# Side-chain swaps in a nanobody against a Photobacterium tryptophan-rich protein

The nanobody covered a patch built mostly from β-strands on the tryptophan-rich protein (DUF2389) of Photobacterium, where greasy and aromatic side chains lay among charged ones. All structures were computed, and every change in binding described here was a model's prediction rather than a measurement.

Target: MANPVNPKALLHSKWTKVVVDNKEKHFEIVTVLFNDNQQVEKCVIQAVMTNRLYDIKWQDLKDDQSWLIGWN

Starting nanobody: EVQLVESGGGLVQAGDSLRLSCTASGRTIDDYSVAWFRQAPGKEREFVSVIVVIAGSTDYADSVRGRFSISADSAKNTVYLQMNSLKPEDTAVYYCAVGRRGGVGPLSRPELFDHWGQGTQVTVSS

Co-folded model of the target and the binder:
């Protein structure tokens, strides 16, 4: 998994999905919640085109076959 | 433990407006995704709208987009659903639900919500 991801810098970051489904290509992280042990407890990403909101595992963003950093 | 109480349902005529409230106790809604679902007799439960409270990000089912508006008041620990231009097909029991724990999938899926209210009836006569 090739994308460098720092969960403390994740909020508001922009992402492009490599395999586009449902006309959802560009995304933005809208929430990152941490537990008492400074681990990510909840991560929500929003598709820009559709406004759909998704819970994700933030570690999935590390997979550069699924996600690209930035809006491309 | 979070508890949710819906209110504001009732009988109205087509074209009317109605505002539903979902008041939480036990925990602040700020850390939650809060959604409205509805269920008409003989039908499956249907996603209506969701708000990620602290971000203010919202989404809506296509059938209500432009007519319904979801909002939150953190000071009152309450989420609202403003329903305008009501139609008979909006008749249903409306449930609020909260999701605190992380999951995977769209926030239109009821399985991502841990706690549910008892529901409030909305009836729209033609």
């Amino acid at each position: 998994m090739a994308n460098p991801v720092n969960p403390k810098a994740l909020l508001h970051s922009k992402w492009t999905k490599v395999v586009v489904d449902n006309k959802e290509k560009h995304f933005e992280i809208v929430t990152v919640l941490f537990n008492d042990n400074q681990q990510v407890e909840k991560c929500v990403i929003q598709a820009v085109m559709t406004n759909r909101l998704y819970d994700i595992k933030w570690q999935d963003l590390k997979d550069d076959q699924s996600w690209l950093i930035g809006w491309n | 433990e979070v508890q949710l109480v819906e209110s504001g349902g009732g009988l109205v005529q087509a074209g009317d407006s109605l505002r539903l409230s979902c008041t939480a106790s036990g925990r602040t809604i700020d850390d939650y995704s809060v959604a409205w679902f509805r269920q008409a007799p003989g039908k499956e439960r249907e996603f209506v709208s969701v708000i990620v409270v602290i971000a203010g990000s919202t989404d809506y089912a296509d059938s209500v987009r432009g007519r319904f508006s979801i909002s939150a008041d953190s000071a009152k620990n309450t989420v609202y659903l403003q329903m305008n231009s009501l139609k008979p097909e909006d008749t249903a029991v409306y449930y609020c639900a909260v999701g605190r724990r992380g999951g995977v999938g769209p926030l239109s899926r009821p399985e991502l919500f841990d706690h549910w209210g008892q529901g409030t009836q909305v009836t729209v006569s033609s």

Numbering runs sequentially along each chain, without an antibody scheme. Initially, the binder's CDR2 rested against target Val30 and Asn51 through Leu53. Its CDR3 made backbone hydrogen bonds with target Glu41, Leu53 and Asp55. Each candidate was built from the current lead, the best design so far, and compared with it.

## F113Y

F113Y was predicted to improve binding and became the current lead. Neither phenylalanine nor tyrosine at this CDR3 position steadily touched the target, so the contacts left the gain unexplained.

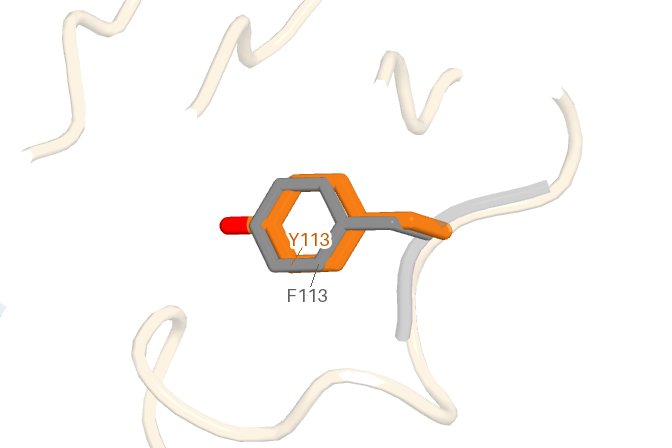
F113Y is shown with no target residue near enough to draw; close-ups color old side chains gray, new ones orange and target residues blue. Each close-up shows one of several predicted models, with close polar atoms joined by dashes; a bond that most other predictions lack is treated as absent in the text.

## V104S

The CDR3 swap V104S was computed to be neutral and was not kept. Valine had rested against target Lys57, whereas serine only grazed target Asp55 and Ile56. Binder Arg101 took over Arg100's salt bridge to target Glu41.

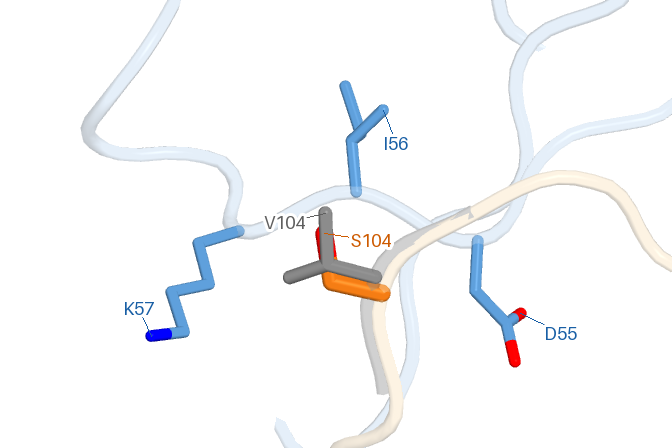
V104S is shown with target Asp55, Ile56 and Lys57.

## R100E

Predicted binding was impaired by R100E in CDR3. The salt bridge to target Glu41 disappeared, as did binder Gly102's backbone hydrogen bond to that residue. An acid probably suited this acidic neighbor poorly.

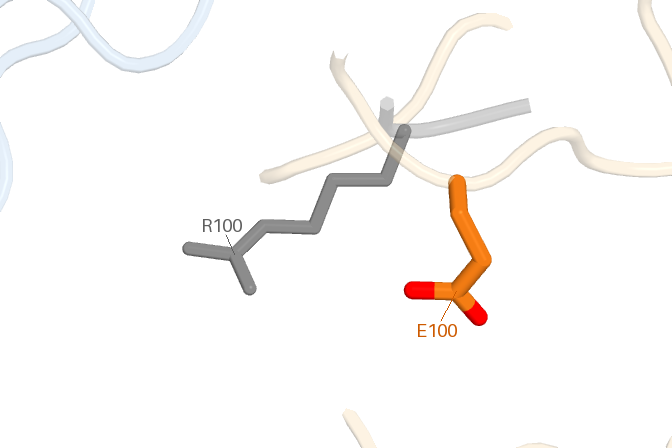
R100E is shown with the old binder laid onto the new pose and no target residue in range.

## D31V+G102K

Together, D31V+G102K were computed to be unfavorable. CDR1 position 31 still only brushed target Leu33, while Lys102 lost glycine's backbone bond to target Glu41. Binder Val104 gained packing against target Asp55 and Ile56. The loop may have needed glycine's flexibility, though neither swap was tested alone.

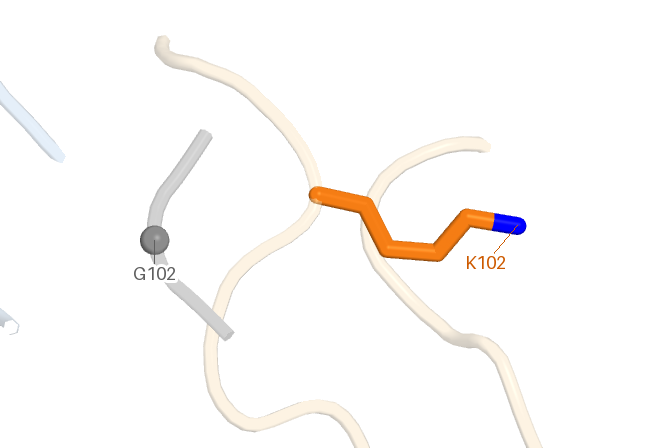
G102K is shown with the old binder laid onto the new pose and no target residue close by.

## V52L+L107N

V52L+L107N was predicted to impair binding severely, and the model could not place the binder reliably. CDR2 Val52 had packed against target Leu53. CDR3 Leu107 had bonded to that residue's backbone and lain against target Leu53, Tyr54 and Asp55. Either extra bulk at 52 or polarity at 107 could have disturbed this packing.

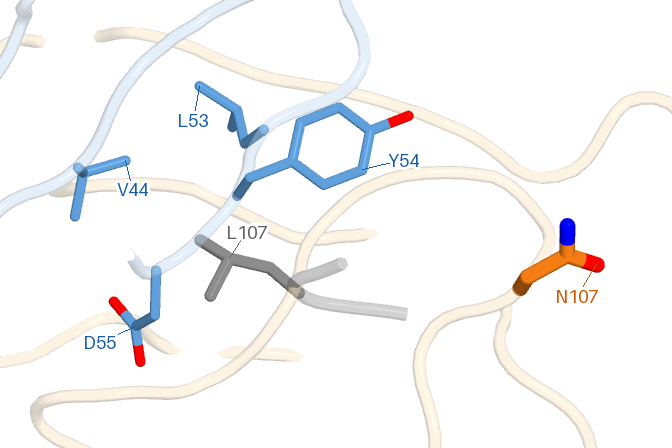
L107N is shown laid onto the earlier pose, with target Val44, Leu53, Tyr54 and Asp55.

## V104S+R109E

The CDR3 pair V104S+R109E was computed to be favorable and became the current lead. Ser104 only skimmed target Asp55 through Lys57, and position 109 had no steady contact before or after. Target Glu41 lost its bonds to binder Arg100 and Gly102 but gained packing from Arg101. Since V104S alone had been neutral, R109E or the combination probably helped, in a way the contacts did not reveal.

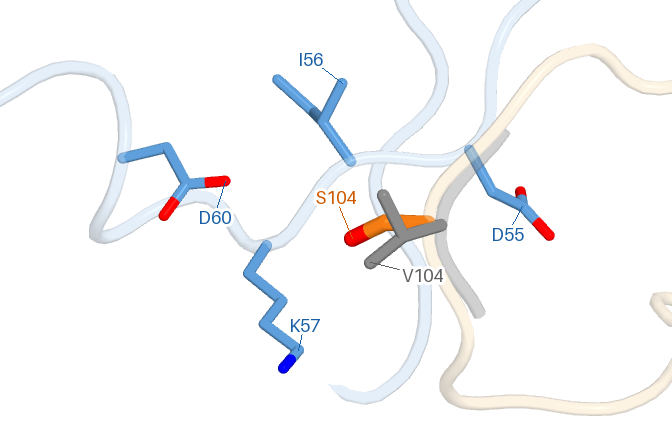
V104S is shown with target Asp55, Ile56, Lys57 and Asp60.

## G102A+L107R

With G102A+L107R, predicted binding was greatly impaired, and no trustworthy pose emerged. Binder Gly102 had only grazed target Glu41, whereas Leu107 had been closely packed. A charge in leucine's greasy site was a plausible cause, but alanine might also have constrained the loop.

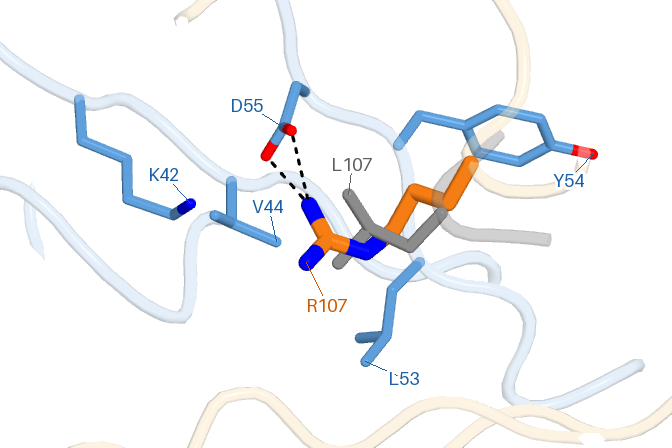
L107R is shown with target Lys42, Val44, Leu53, Tyr54 and Asp55.

## S33T+P106S

S33T+P106S was computed to be unfavorable. In CDR1, threonine lost serine's hydrogen bond to target Lys42. In CDR3, serine still lay against target Tyr54, and Gly102 regained its bond to target Glu41. The missing lysine bond or a looser loop could have been responsible.

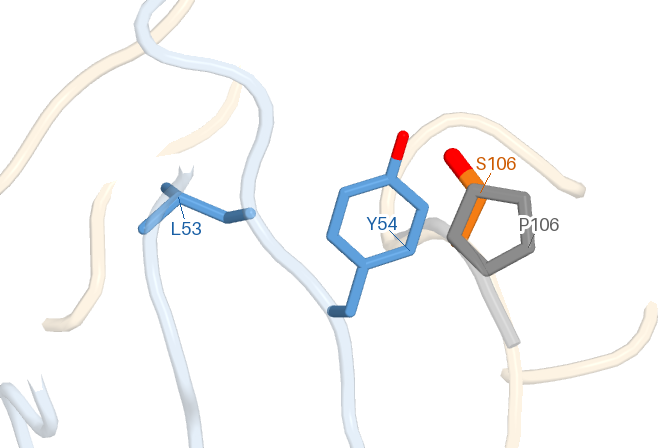
P106S is shown with target Leu53 and Tyr54.

## P106T

On its own, P106T was predicted to impair binding sharply. Threonine still met target Tyr54, but neighboring binder Leu107 no longer did. Proline's ring restricts the backbone and probably held the leucine in position, a job neither threonine nor serine would do as well.

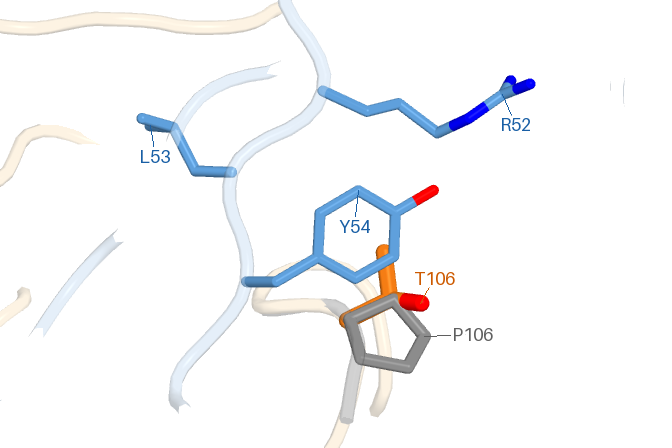
P106T is shown with target Arg52, Leu53 and Tyr54.

## D31S+R101K

Binding was predicted to improve with D31S+R101K, which became the current lead. Binder position 31 still only brushed target Leu33 and Lys42. Lys101 kept arginine's packing against target Glu41 and added a salt bridge. That charge pairing offered a likely explanation, although the swaps were not separated.

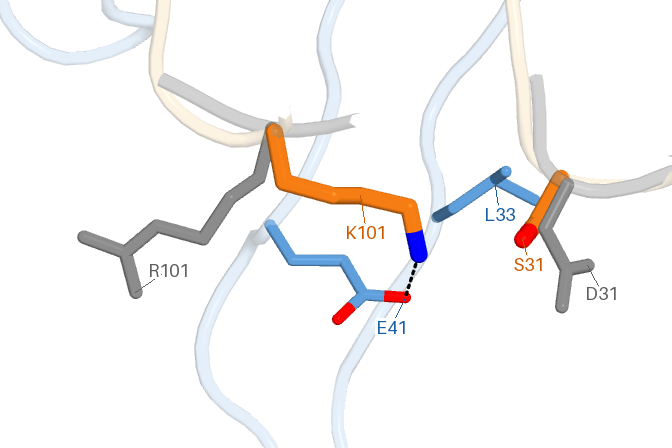
R101K and D31S are shown with target Leu33 and Glu41.

## V52W

V52W was computed to be strongly unfavorable, leaving the binder without a dependable pose. In the current lead, binder Val52 nestled against target Thr31 and Val44. Tryptophan was probably too large, consistent with the earlier candidate carrying leucine there.

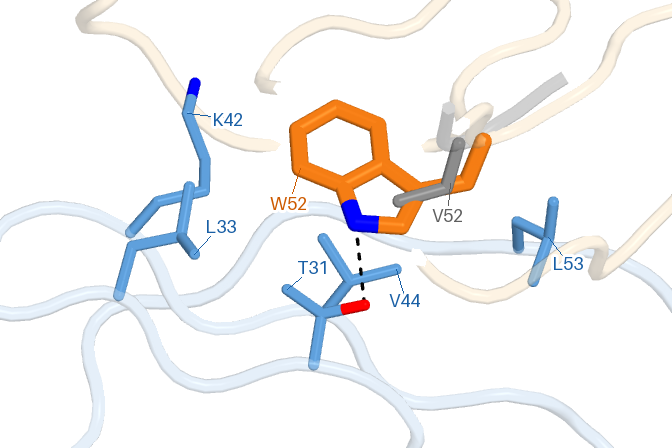
V52W is shown with target Thr31, Leu33, Lys42, Val44 and Leu53.

## S31K+L107V

A large impairment of binding was predicted for S31K+L107V. Binder Lys31 made only glancing contacts. Val107 kept the backbone bond to target Leu53 but no longer packed against target Asp55. Binder Val52 lost target Val44, while Asp59 gained a bond to target Leu53's backbone. Valine may have been too short at 107, though lysine could have contributed.

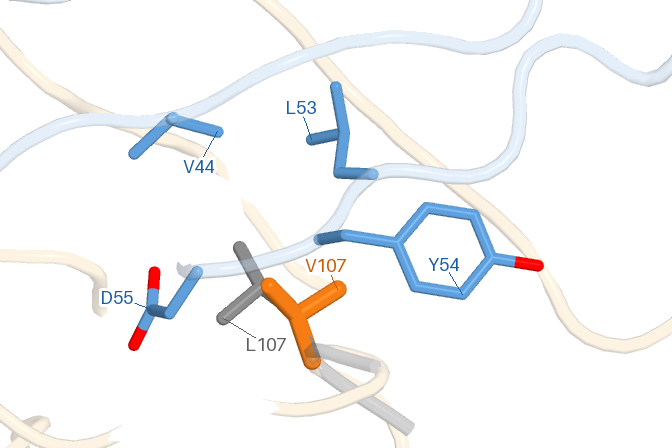
L107V is shown with target Val44, Leu53, Tyr54 and Asp55.

## T58L+L107P

T58L+L107P was computed to be highly unfavorable, and the binder's placement became uncertain. CDR2 Thr58 had only skimmed target Gln46, Asn51 and Leu53. Proline lacks a backbone NH, so it may have broken position 107's pairing with target Leu53; T58L's share remained unknown.

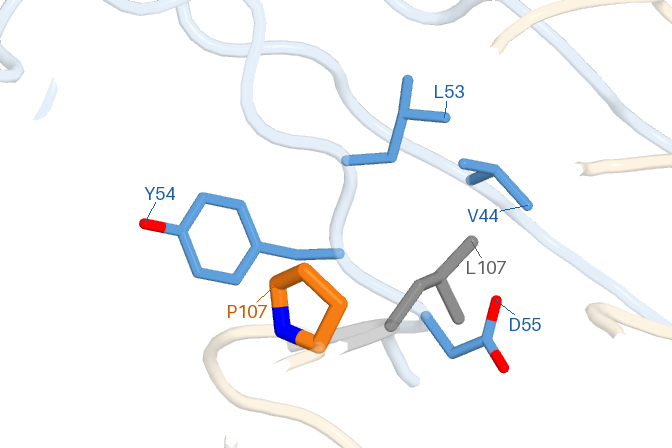
L107P is shown with target Val44, Leu53, Tyr54 and Asp55.

## G105K

The CDR3 swap G105K was predicted to impair binding heavily. Its backbone bond to target Asp55 survived, binder Ser104 added another, and Arg100 replaced Lys101 in the salt bridge to target Glu41. However, binder Val52 lost target Val44, and Leu107 lost target Tyr54. Accommodating a side chain at 105 apparently disturbed the packing.

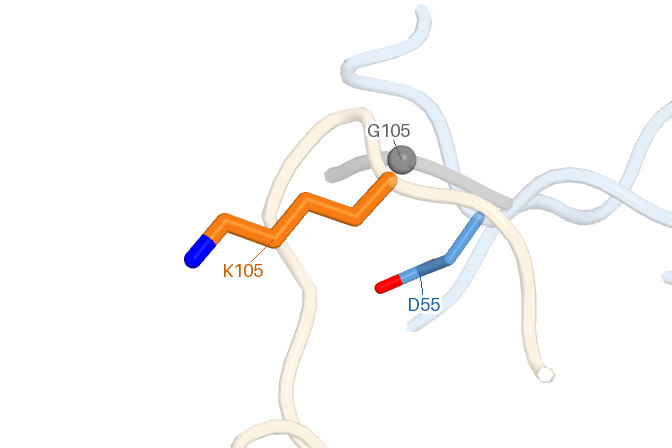
G105K is shown with target Asp55.

## S104D+L107F

For S104D+L107F, the computed effect was very unfavorable. Binder Asp104 formed a salt bridge with target Lys57 but also approached the like charge of target Asp60. Phe107 kept leucine's contacts and reached target Val44. Binder Asp59 gained a bond to target Leu53's backbone, while Ser33 lost its bond to target Lys42. Repulsion or crowding may have outweighed the additions.

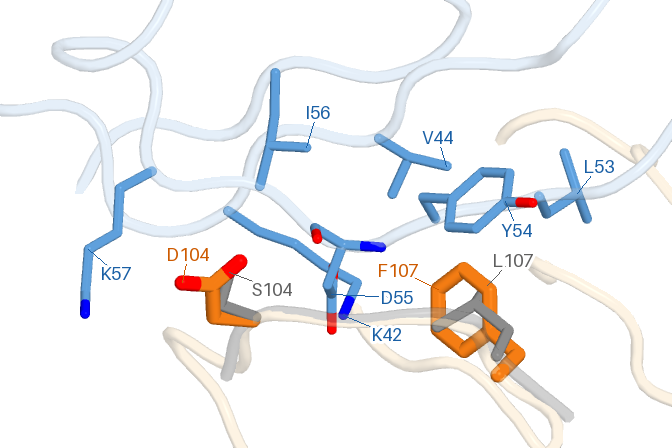
L107F and S104D are shown with target Lys42, Val44 and Leu53 through Lys57.

## S31D+G103N

S31D+G103N was predicted to impair binding greatly. Restoring aspartate at binder position 31 left its faint contacts unchanged. CDR3 Asn103 grazed target Asp55 but no longer Ile56, and binder Val52 lost target Val44. Replacing glycine may have reshaped the loop, but these small changes explained little.

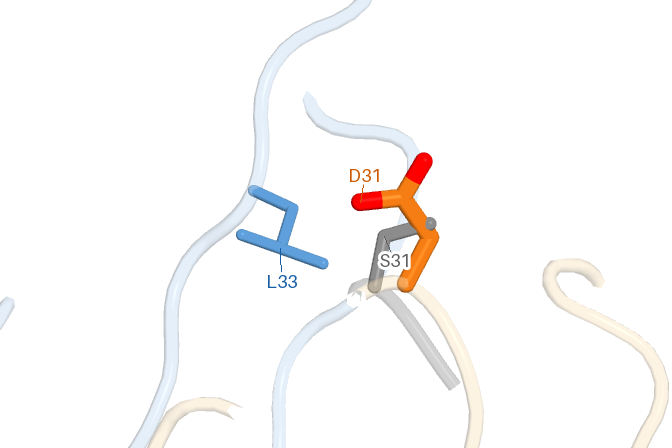
S31D is shown with target Leu33.

## The resulting design

The best design carried D31S+R101K+V104S+R109E+F113Y. It was predicted to bind far better than the starting nanobody, with a confidently modelled interface.

Final nanobody: EVQLVESGGGLVQAGDSLRLSCTASGRTIDSYSVAWFRQAPGKEREFVSVIVVIAGSTDYADSVRGRFSISADSAKNTVYLQMNSLKPEDTAVYYCAVGRKGGSGPLSEPELYDHWGQGTQVTVSS

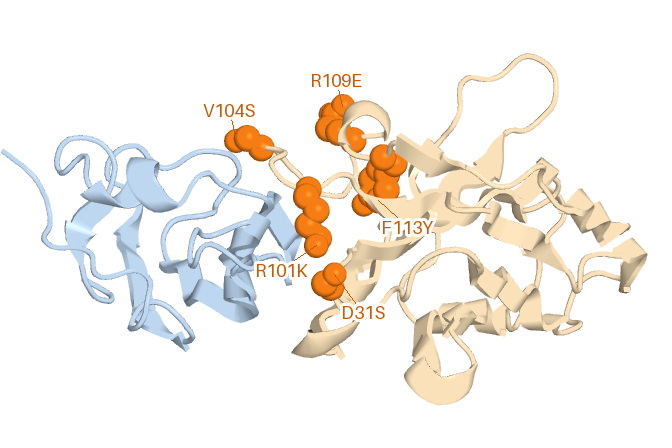
The final complex is shown with the target pale blue, the binder pale orange and side chains differing from the start as orange spheres.

## What this target wanted

The predictions favored a CDR3 backbone paired with target Leu53 and Asp55, with binder Pro106 against target Tyr54 and a medium-sized hydrophobic side chain, leucine, at 107. Every candidate replacing that leucine fared much worse, although each carried a second swap.

They also favored compact binder Val52 against target Thr31 and Val44, a positive Lys101 beside target Glu41, and small, polar Ser33 bonded to target Lys42. Binder Ile54 covered target Leu33, while Ser57 and Asp59 rested on target Leu53.

The predictions argued against bulk at binder position 52, an acid at 100, and replacing Pro106 or Gly105. Paired swaps suggested, less firmly, keeping Gly102 and Gly103 and avoiding an acid at 104. Added contacts did not ensure better predicted binding, and the gains involving Tyr113 and Glu109 came without any steady target contact from either.